The target is the FR47-like protein from Pseudosporangium ferrugineum.

Target sequence: MPSPSPRRAAVTSFPGYVAVAADVDRGWLDSWTGDGGLGAPLSPSFLCALEEILRLEAGSIDAVVLAPPLDGDPPMELTPLDAGTHPRLVRARRYRTGVRAWSCGPAILVIGRGLAGRWEVAVEVDEPARNRGLGRSLARAARHLVPDGRPLWAQVAPGNAASLRAFLAAGYTPVGAEVLLLPREFPGAVAAVP

Starting nanobody: QVQLVESGGGLAKPGGSLRLSCVATGTNFRILDAGWYRQAPGKDRELVAEITSSGDTIYADSVKGRFTISRDDAKNAVYLQMSDLKSEDTAVYYCNILVEKYSRRRTRPSEYWGQGTRVTVSS

Every structure and every effect on binding described here is inferred by computation, not observed in an experiment.

The first mutant carries P109D. In the starting nanobody, the incumbent, Pro109 sits in CDR3, packs against the target's Arg100 and Pro147, and pairs backbone to backbone with the target's Asp148. Predicted affinity decreases sharply, so the incumbent stays. The model no longer places residue 109 with confidence. A likely reason is that aspartate brings a negative charge close to Asp148 and swaps a greasy surface for a charged one.

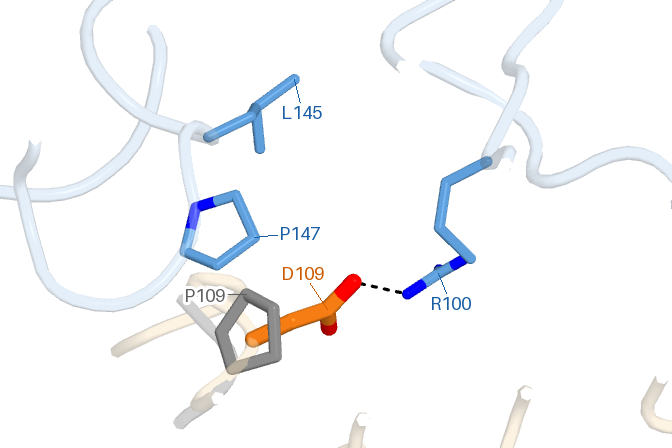
Close-up of P109D with the target's Arg100, Leu145 and Pro147; the old side chain is gray, the new one orange and the target's residues blue. Dashes in these pictures mark polar contacts in a single prediction; the text goes by what most predictions agree on, which may be fewer bonds.

The next mutant combines T52E + R105Y. Thr52, in CDR2, packs on the target's Arg93, while Arg105, in CDR3, packs on the target's Asp73. The pair is predicted to bind far more weakly and is dropped. Neither new side chain has a dependable position. The contacts do not explain this well, since a glutamate near Arg93 ought to suit it on charge alone, and the two substitutions cannot be told apart.

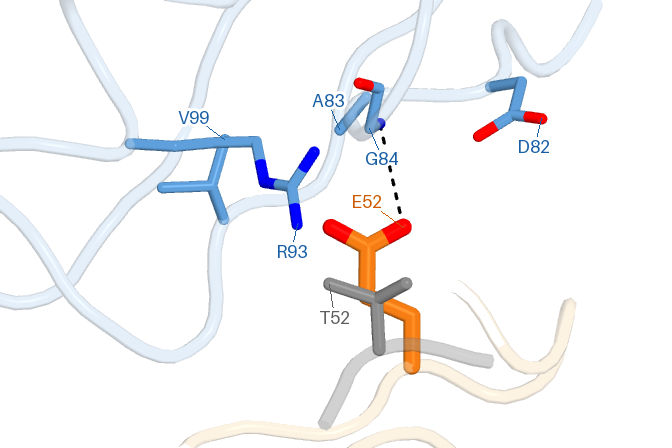
Close-up of T52E with the target's Asp82, Ala83, Gly84, Arg93 and Val99.

R105K then tests position 105 by itself, starting again from Arg105 and its contact with the target's Asp73. This mutant ranks level with the incumbent, which is kept. Lys105 still packs on Asp73, probably because lysine preserves the positive charge that suits an acidic neighbor.

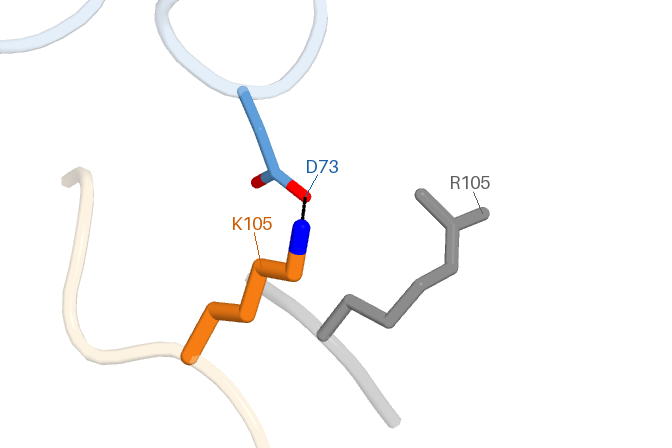
Close-up of R105K with the target's Asp73, the old binder laid onto the new pose.

Three substitutions come together in E50R + S54N + R106K. Glu50, in CDR2, packs on the target's Thr97, and its side chain hydrogen-bonds to the backbone of Gly98. Ser54 only grazes the target's Asp82, and Arg106 only grazes Asp73. The modelled interface deteriorates badly, and the incumbent remains. None of the three new residues is placed reliably. E50R may matter most to the eye, as it reverses a charge near the target's Arg113, but nothing here isolates it.

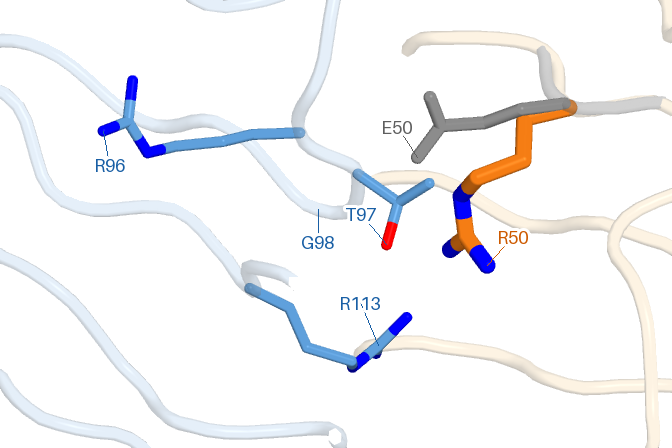
Close-up of E50R with the target's Arg96, Thr97, Gly98 and Arg113, the variant laid onto the earlier design's pose.

L98W enlarges a CDR3 side chain. Leu98 packs on the target's Gly98, Trp119 and Pro147. The substitution is predicted to diminish binding greatly, and leucine stays. The model finds no trustworthy arrangement for Trp98, perhaps because the bulkier indole does not fit the space that leucine fills.

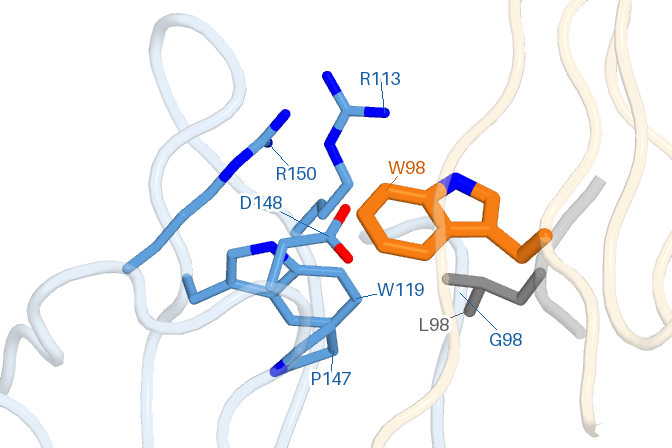
Close-up of L98W with the target's Gly98, Arg113, Trp119, Pro147, Asp148 and Arg150.

E100S changes a CDR3 residue with no steady contact to the target. Predicted affinity is essentially unchanged, and the incumbent is retained. Ser100 makes no steady contact either. Elsewhere, the binder's Arg108 gains packing on the target's His144 and Leu145 but loses Gly149, and the binder's Leu98 loses Gly98 and Pro147. A near-neutral result is reasonable for a residue that does not touch the target.

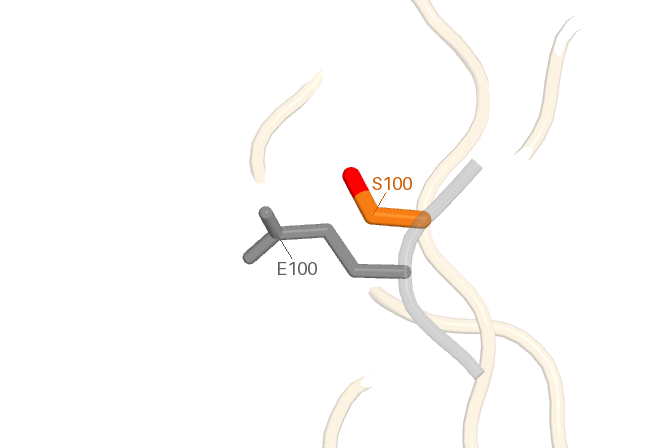
Close-up of E100S, where no target residue is close enough to be drawn.

The next mutant pairs D33V + T57A. Asp33, in CDR1, packs on the target's Gly98, and its side chain hydrogen-bonds to the backbone of Val99. Thr57, in CDR2, has no steady contact. Predicted affinity increases strongly, and this mutant becomes the incumbent. Val33 keeps the packing on Gly98 but gives up the hydrogen bond, while Ala57 still touches nothing steadily. Perhaps valine avoids the cost of stripping water from a charged group, though the pair was never separated.

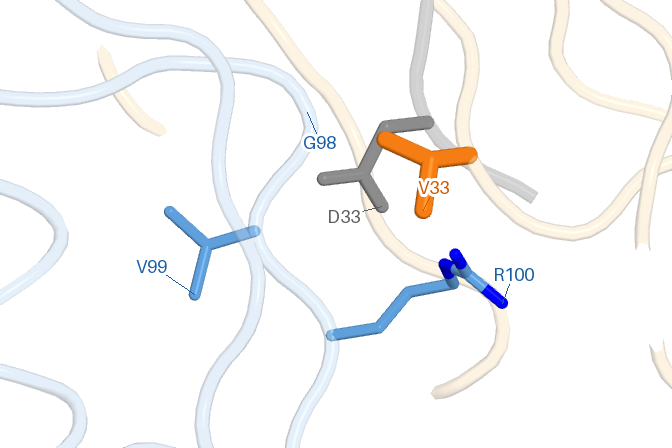
Close-up of D33V with the target's Gly98, Val99 and Arg100.

R108Y alters a CDR3 arginine that forms a salt bridge with the target's Asp71, hydrogen-bonds through its side chain to the backbone of Leu70, and packs along Val146, Pro147, Asp148 and Gly149. This mutant ranks much lower, and Arg108 is kept. Tyr108 has no confident placement. Tyrosine is uncharged, so it cannot replace the salt bridge, which probably contributes to the loss.

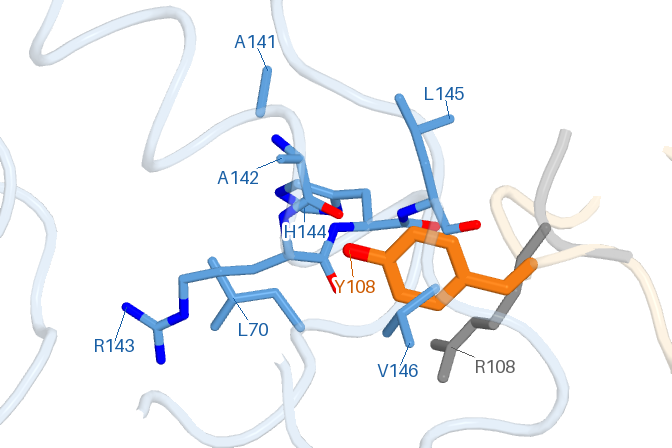
Close-up of R108Y with the target's Leu70, Ala141, Ala142, Arg143, His144, Leu145 and Val146, the variant laid onto the earlier design's pose.

T52E + I58Q + L98W follows. Thr52 now only brushes the target's Arg93, Ile58 in CDR2 packs on that same arginine, and Leu98 packs on Trp119 and Pro147. The trio is predicted to bind far more weakly, leaving the incumbent in place. No new side chain settles into a reliable position. L98W had already done badly alone, so its size is a plausible contributor; the shares of the other two remain unknown.

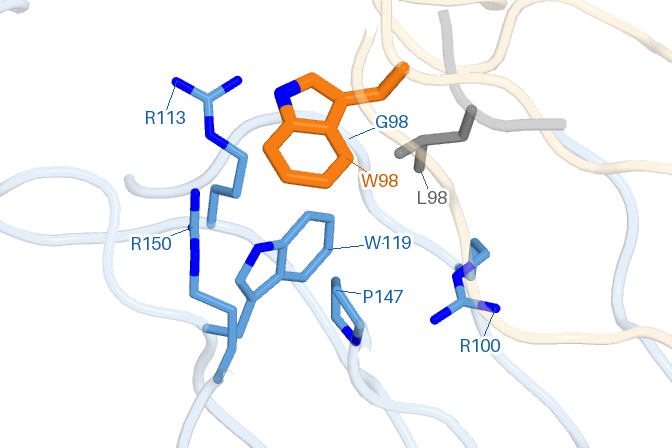
Close-up of L98W with the target's Gly98, Arg100, Arg113, Trp119, Pro147 and Arg150.

N96D + E111Q changes two polar CDR3 residues. Asn96 hydrogen-bonds to the target's Arg113. Glu111 forms salt bridges with Arg113 and Arg150, and its backbone hydrogen-bonds to Asp148, although its own negative charge lies close to that aspartate. The modelled interface deteriorates severely, so the mutant is set aside. Neither replacement is confidently positioned. Neutral glutamine cannot form Glu111's salt bridges, a likely cost, but the effect of N96D is not isolated.

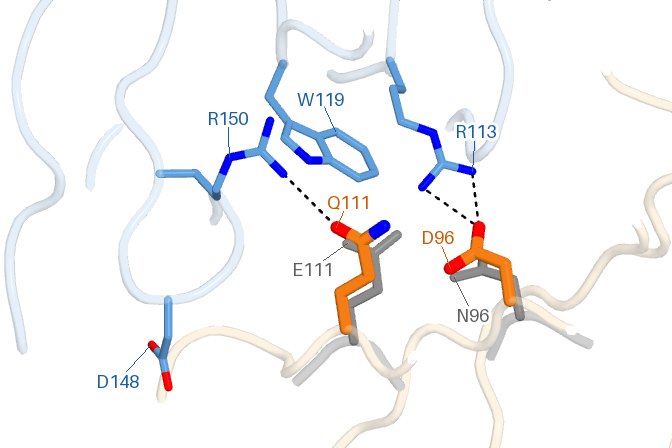
Close-up of N96D + E111Q with the target's Arg113, Trp119, Asp148 and Arg150.

S54Y + P109L returns to two earlier positions. Ser54 barely meets the target's Asp82; Pro109 packs on Arg100 and Pro147 and shares its backbone pairing with Asp148. The mutant ranks lower, and the incumbent holds. The pose shifts. Tyr54 now packs on Leu81 and Asp82 and hydrogen-bonds to the backbone of Leu81, while Leu109 packs on Leu145 and Pro147 and keeps the Asp148 pairing. The binder's Leu98 trades Trp119 for Arg100, and Arg108 loses Leu70 and Asp71. These contacts alone do not show which change is responsible.

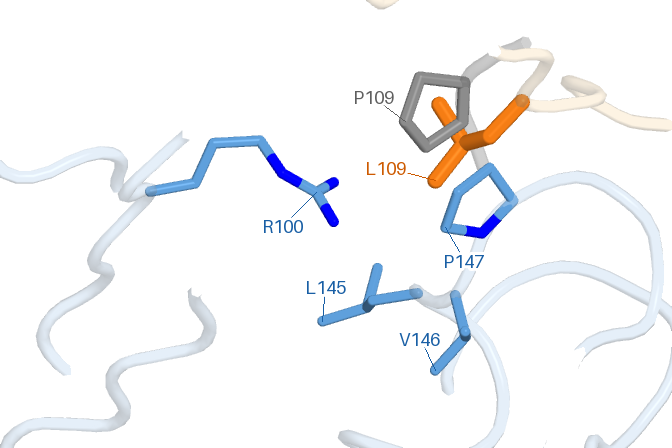
Close-up of P109L with the target's Arg100, Leu145, Val146 and Pro147.

P109Y tests an aromatic side chain alone at that position, again replacing Pro109 and its contacts with the target's Arg100, Pro147 and Asp148. It is predicted to bind more tightly, and becomes the incumbent. Tyr109 packs on Leu145 and Pro147 and keeps the backbone pairing. The pose shifts much as before, with the same exchange at Leu98 and the same losses at Arg108, so those losses cannot by themselves explain the previous decline. Ser53 also gains a hydrogen bond to the target's Asp82. Tyrosine's broad aromatic face probably suits this greasy patch.

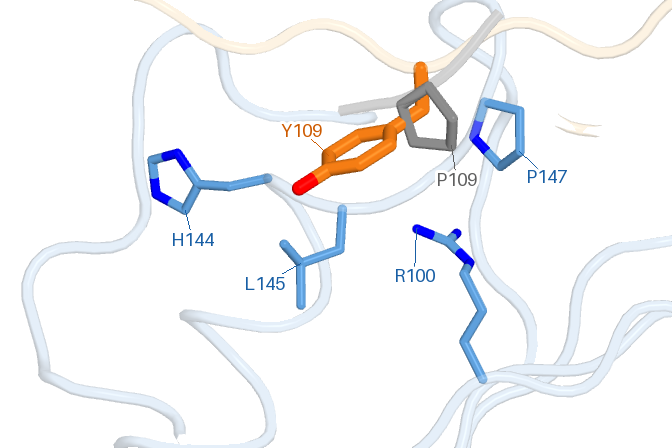
Close-up of P109Y with the target's Arg100, His144, Leu145 and Pro147.

S53E + S54G modifies the CDR2 tip. In the shifted pose, Ser53 hydrogen-bonds to the target's Asp82 and Ser54 packs on it. Predicted affinity barely moves, and the incumbent stays. Both steady contacts disappear. Glutamate and Asp82 carry like charges, which may explain the contact lost at 53, but the unchanged ranking suggests that these contacts add little or that their loss is offset.

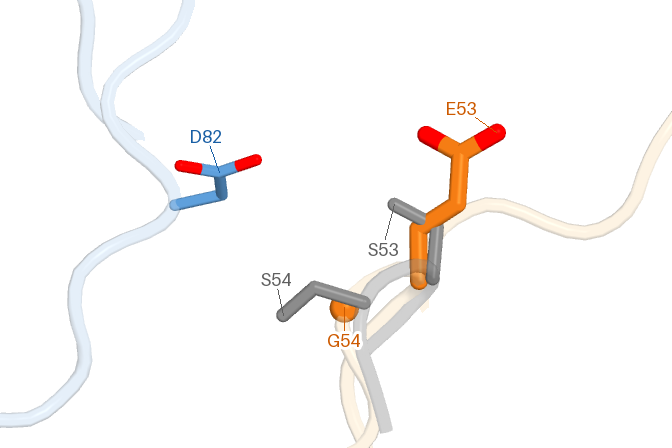
Close-up of S53E + S54G with the target's Asp82.

S53H + R106Y + S110D changes three residues that face acidic parts of the target. Ser53 hydrogen-bonds to Asp82, Arg106 lightly touches Asp71, Gly72 and Asp73, and Ser110 hydrogen-bonds to Asp148. The combination is predicted to diminish binding drastically and is not carried forward. All three new side chains lack a confident placement. S110D sets a negative charge near Asp148, so repulsion may contribute, but the substitutions cannot be separated.

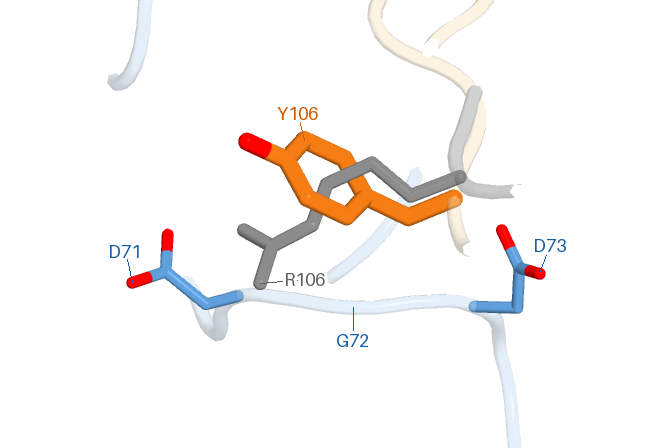
Close-up of R106Y with the target's Asp71, Gly72 and Asp73, the variant laid onto the earlier design's pose.

S54G + D56S + L98I spans two loops. Ser54 packs on the target's Asp82, Asp56 hydrogen-bonds through its side chain to the backbone of Gly84, and Leu98 packs on Arg100 and Pro147. The modelled interface improves, and this mutant takes over as the incumbent. Gly54 now pairs backbone to backbone with Asp82. Ser56 keeps the Gly84 bond and adds hydrogen bonds to Arg93 from both its side chain and its backbone. Ile98 packs on Gly98, Arg100 and Trp119. The added polar contacts at Arg93 may help, but credit belongs to the set.

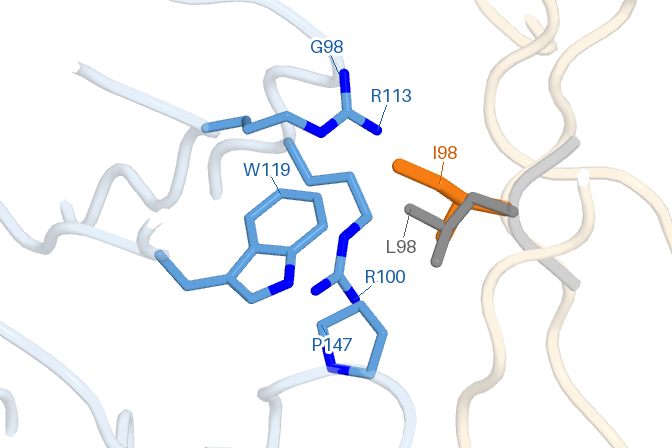
Close-up of L98I with the target's Gly98, Arg100, Arg113, Trp119 and Pro147.

Y102R + R105G changes two CDR3 residues that, in the current pose, have no steady contact with the target. The mutant ranks about equal to the incumbent, which is not replaced. Arg102 still makes no steady contact, and Gly105 just reaches Asp73. Elsewhere, the binder's Asp61 gains packing on the target's Ser3 and Pro4, and Thr107 gains a backbone hydrogen bond to Asp73, while Arg108 loses its salt bridge with Asp73. These gains and losses may offset one another.

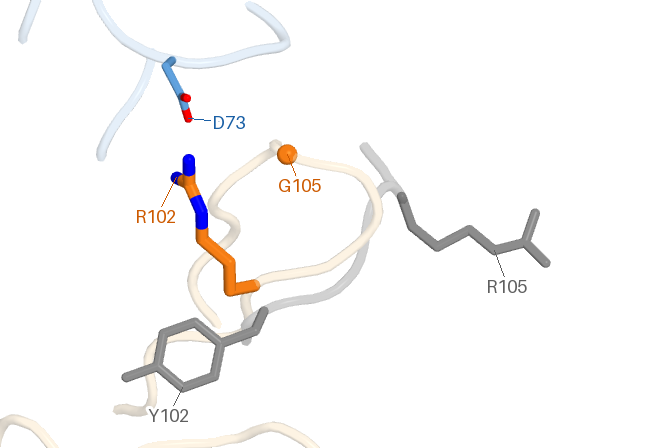
Close-up of Y102R + R105G with the target's Asp73, the old binder laid onto the new pose.

The best design overall is therefore the S54G + D56S + L98I mutant, which also carries D33V, T57A and P109Y. It is predicted to bind far more tightly than the starting nanobody.

Final nanobody: QVQLVESGGGLAKPGGSLRLSCVATGTNFRILVAGWYRQAPGKDRELVAEITSGGSAIYADSVKGRFTISRDDAKNAVYLQMSDLKSEDTAVYYCNIIVEKYSRRRTRYSEYWGQGTRVTVSS

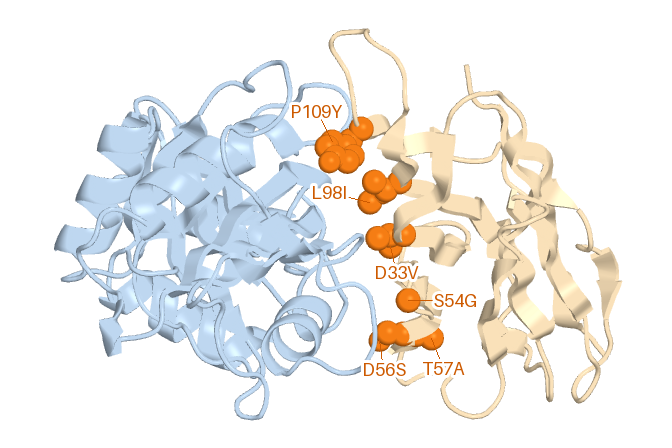
The whole final complex, with the target pale blue, the binder pale orange and the side chains that differ from the start shown as orange spheres.

Taken together, the predictions favor a binder whose CDR3 meets the target's Leu145 and Pro147 with an aromatic residue at 109. Tyrosine gains there by itself and aspartate loses heavily, while leucine was tried only alongside S54Y. Position 98 favors a mid-sized aliphatic side chain near Gly98, Arg100 and Trp119: tryptophan fails alone, and isoleucine appears only within a successful set. Arginine is favored over tyrosine at 108, facing the acidic Asp71 and Asp73, although its exact salt bridge can change without a clear penalty. Keeping Glu111 and Asn96 near Arg113 looks prudent, as does keeping Glu50 beside Thr97 and Gly98, but the changes there were tested only in combinations. At 33, small and hydrophobic valine looks preferable to aspartate, with the caveat that T57A came with it. In CDR2, glycine at 54 and serine at 56 accompany a gain near Asp82, Gly84 and Arg93, without individual proof. Positions 100 and 105 appear tolerant of some changes, so they offer less leverage. Above all, the predictions advise against adding negative charge near Asp148 or forcing a bulky ring into position 98.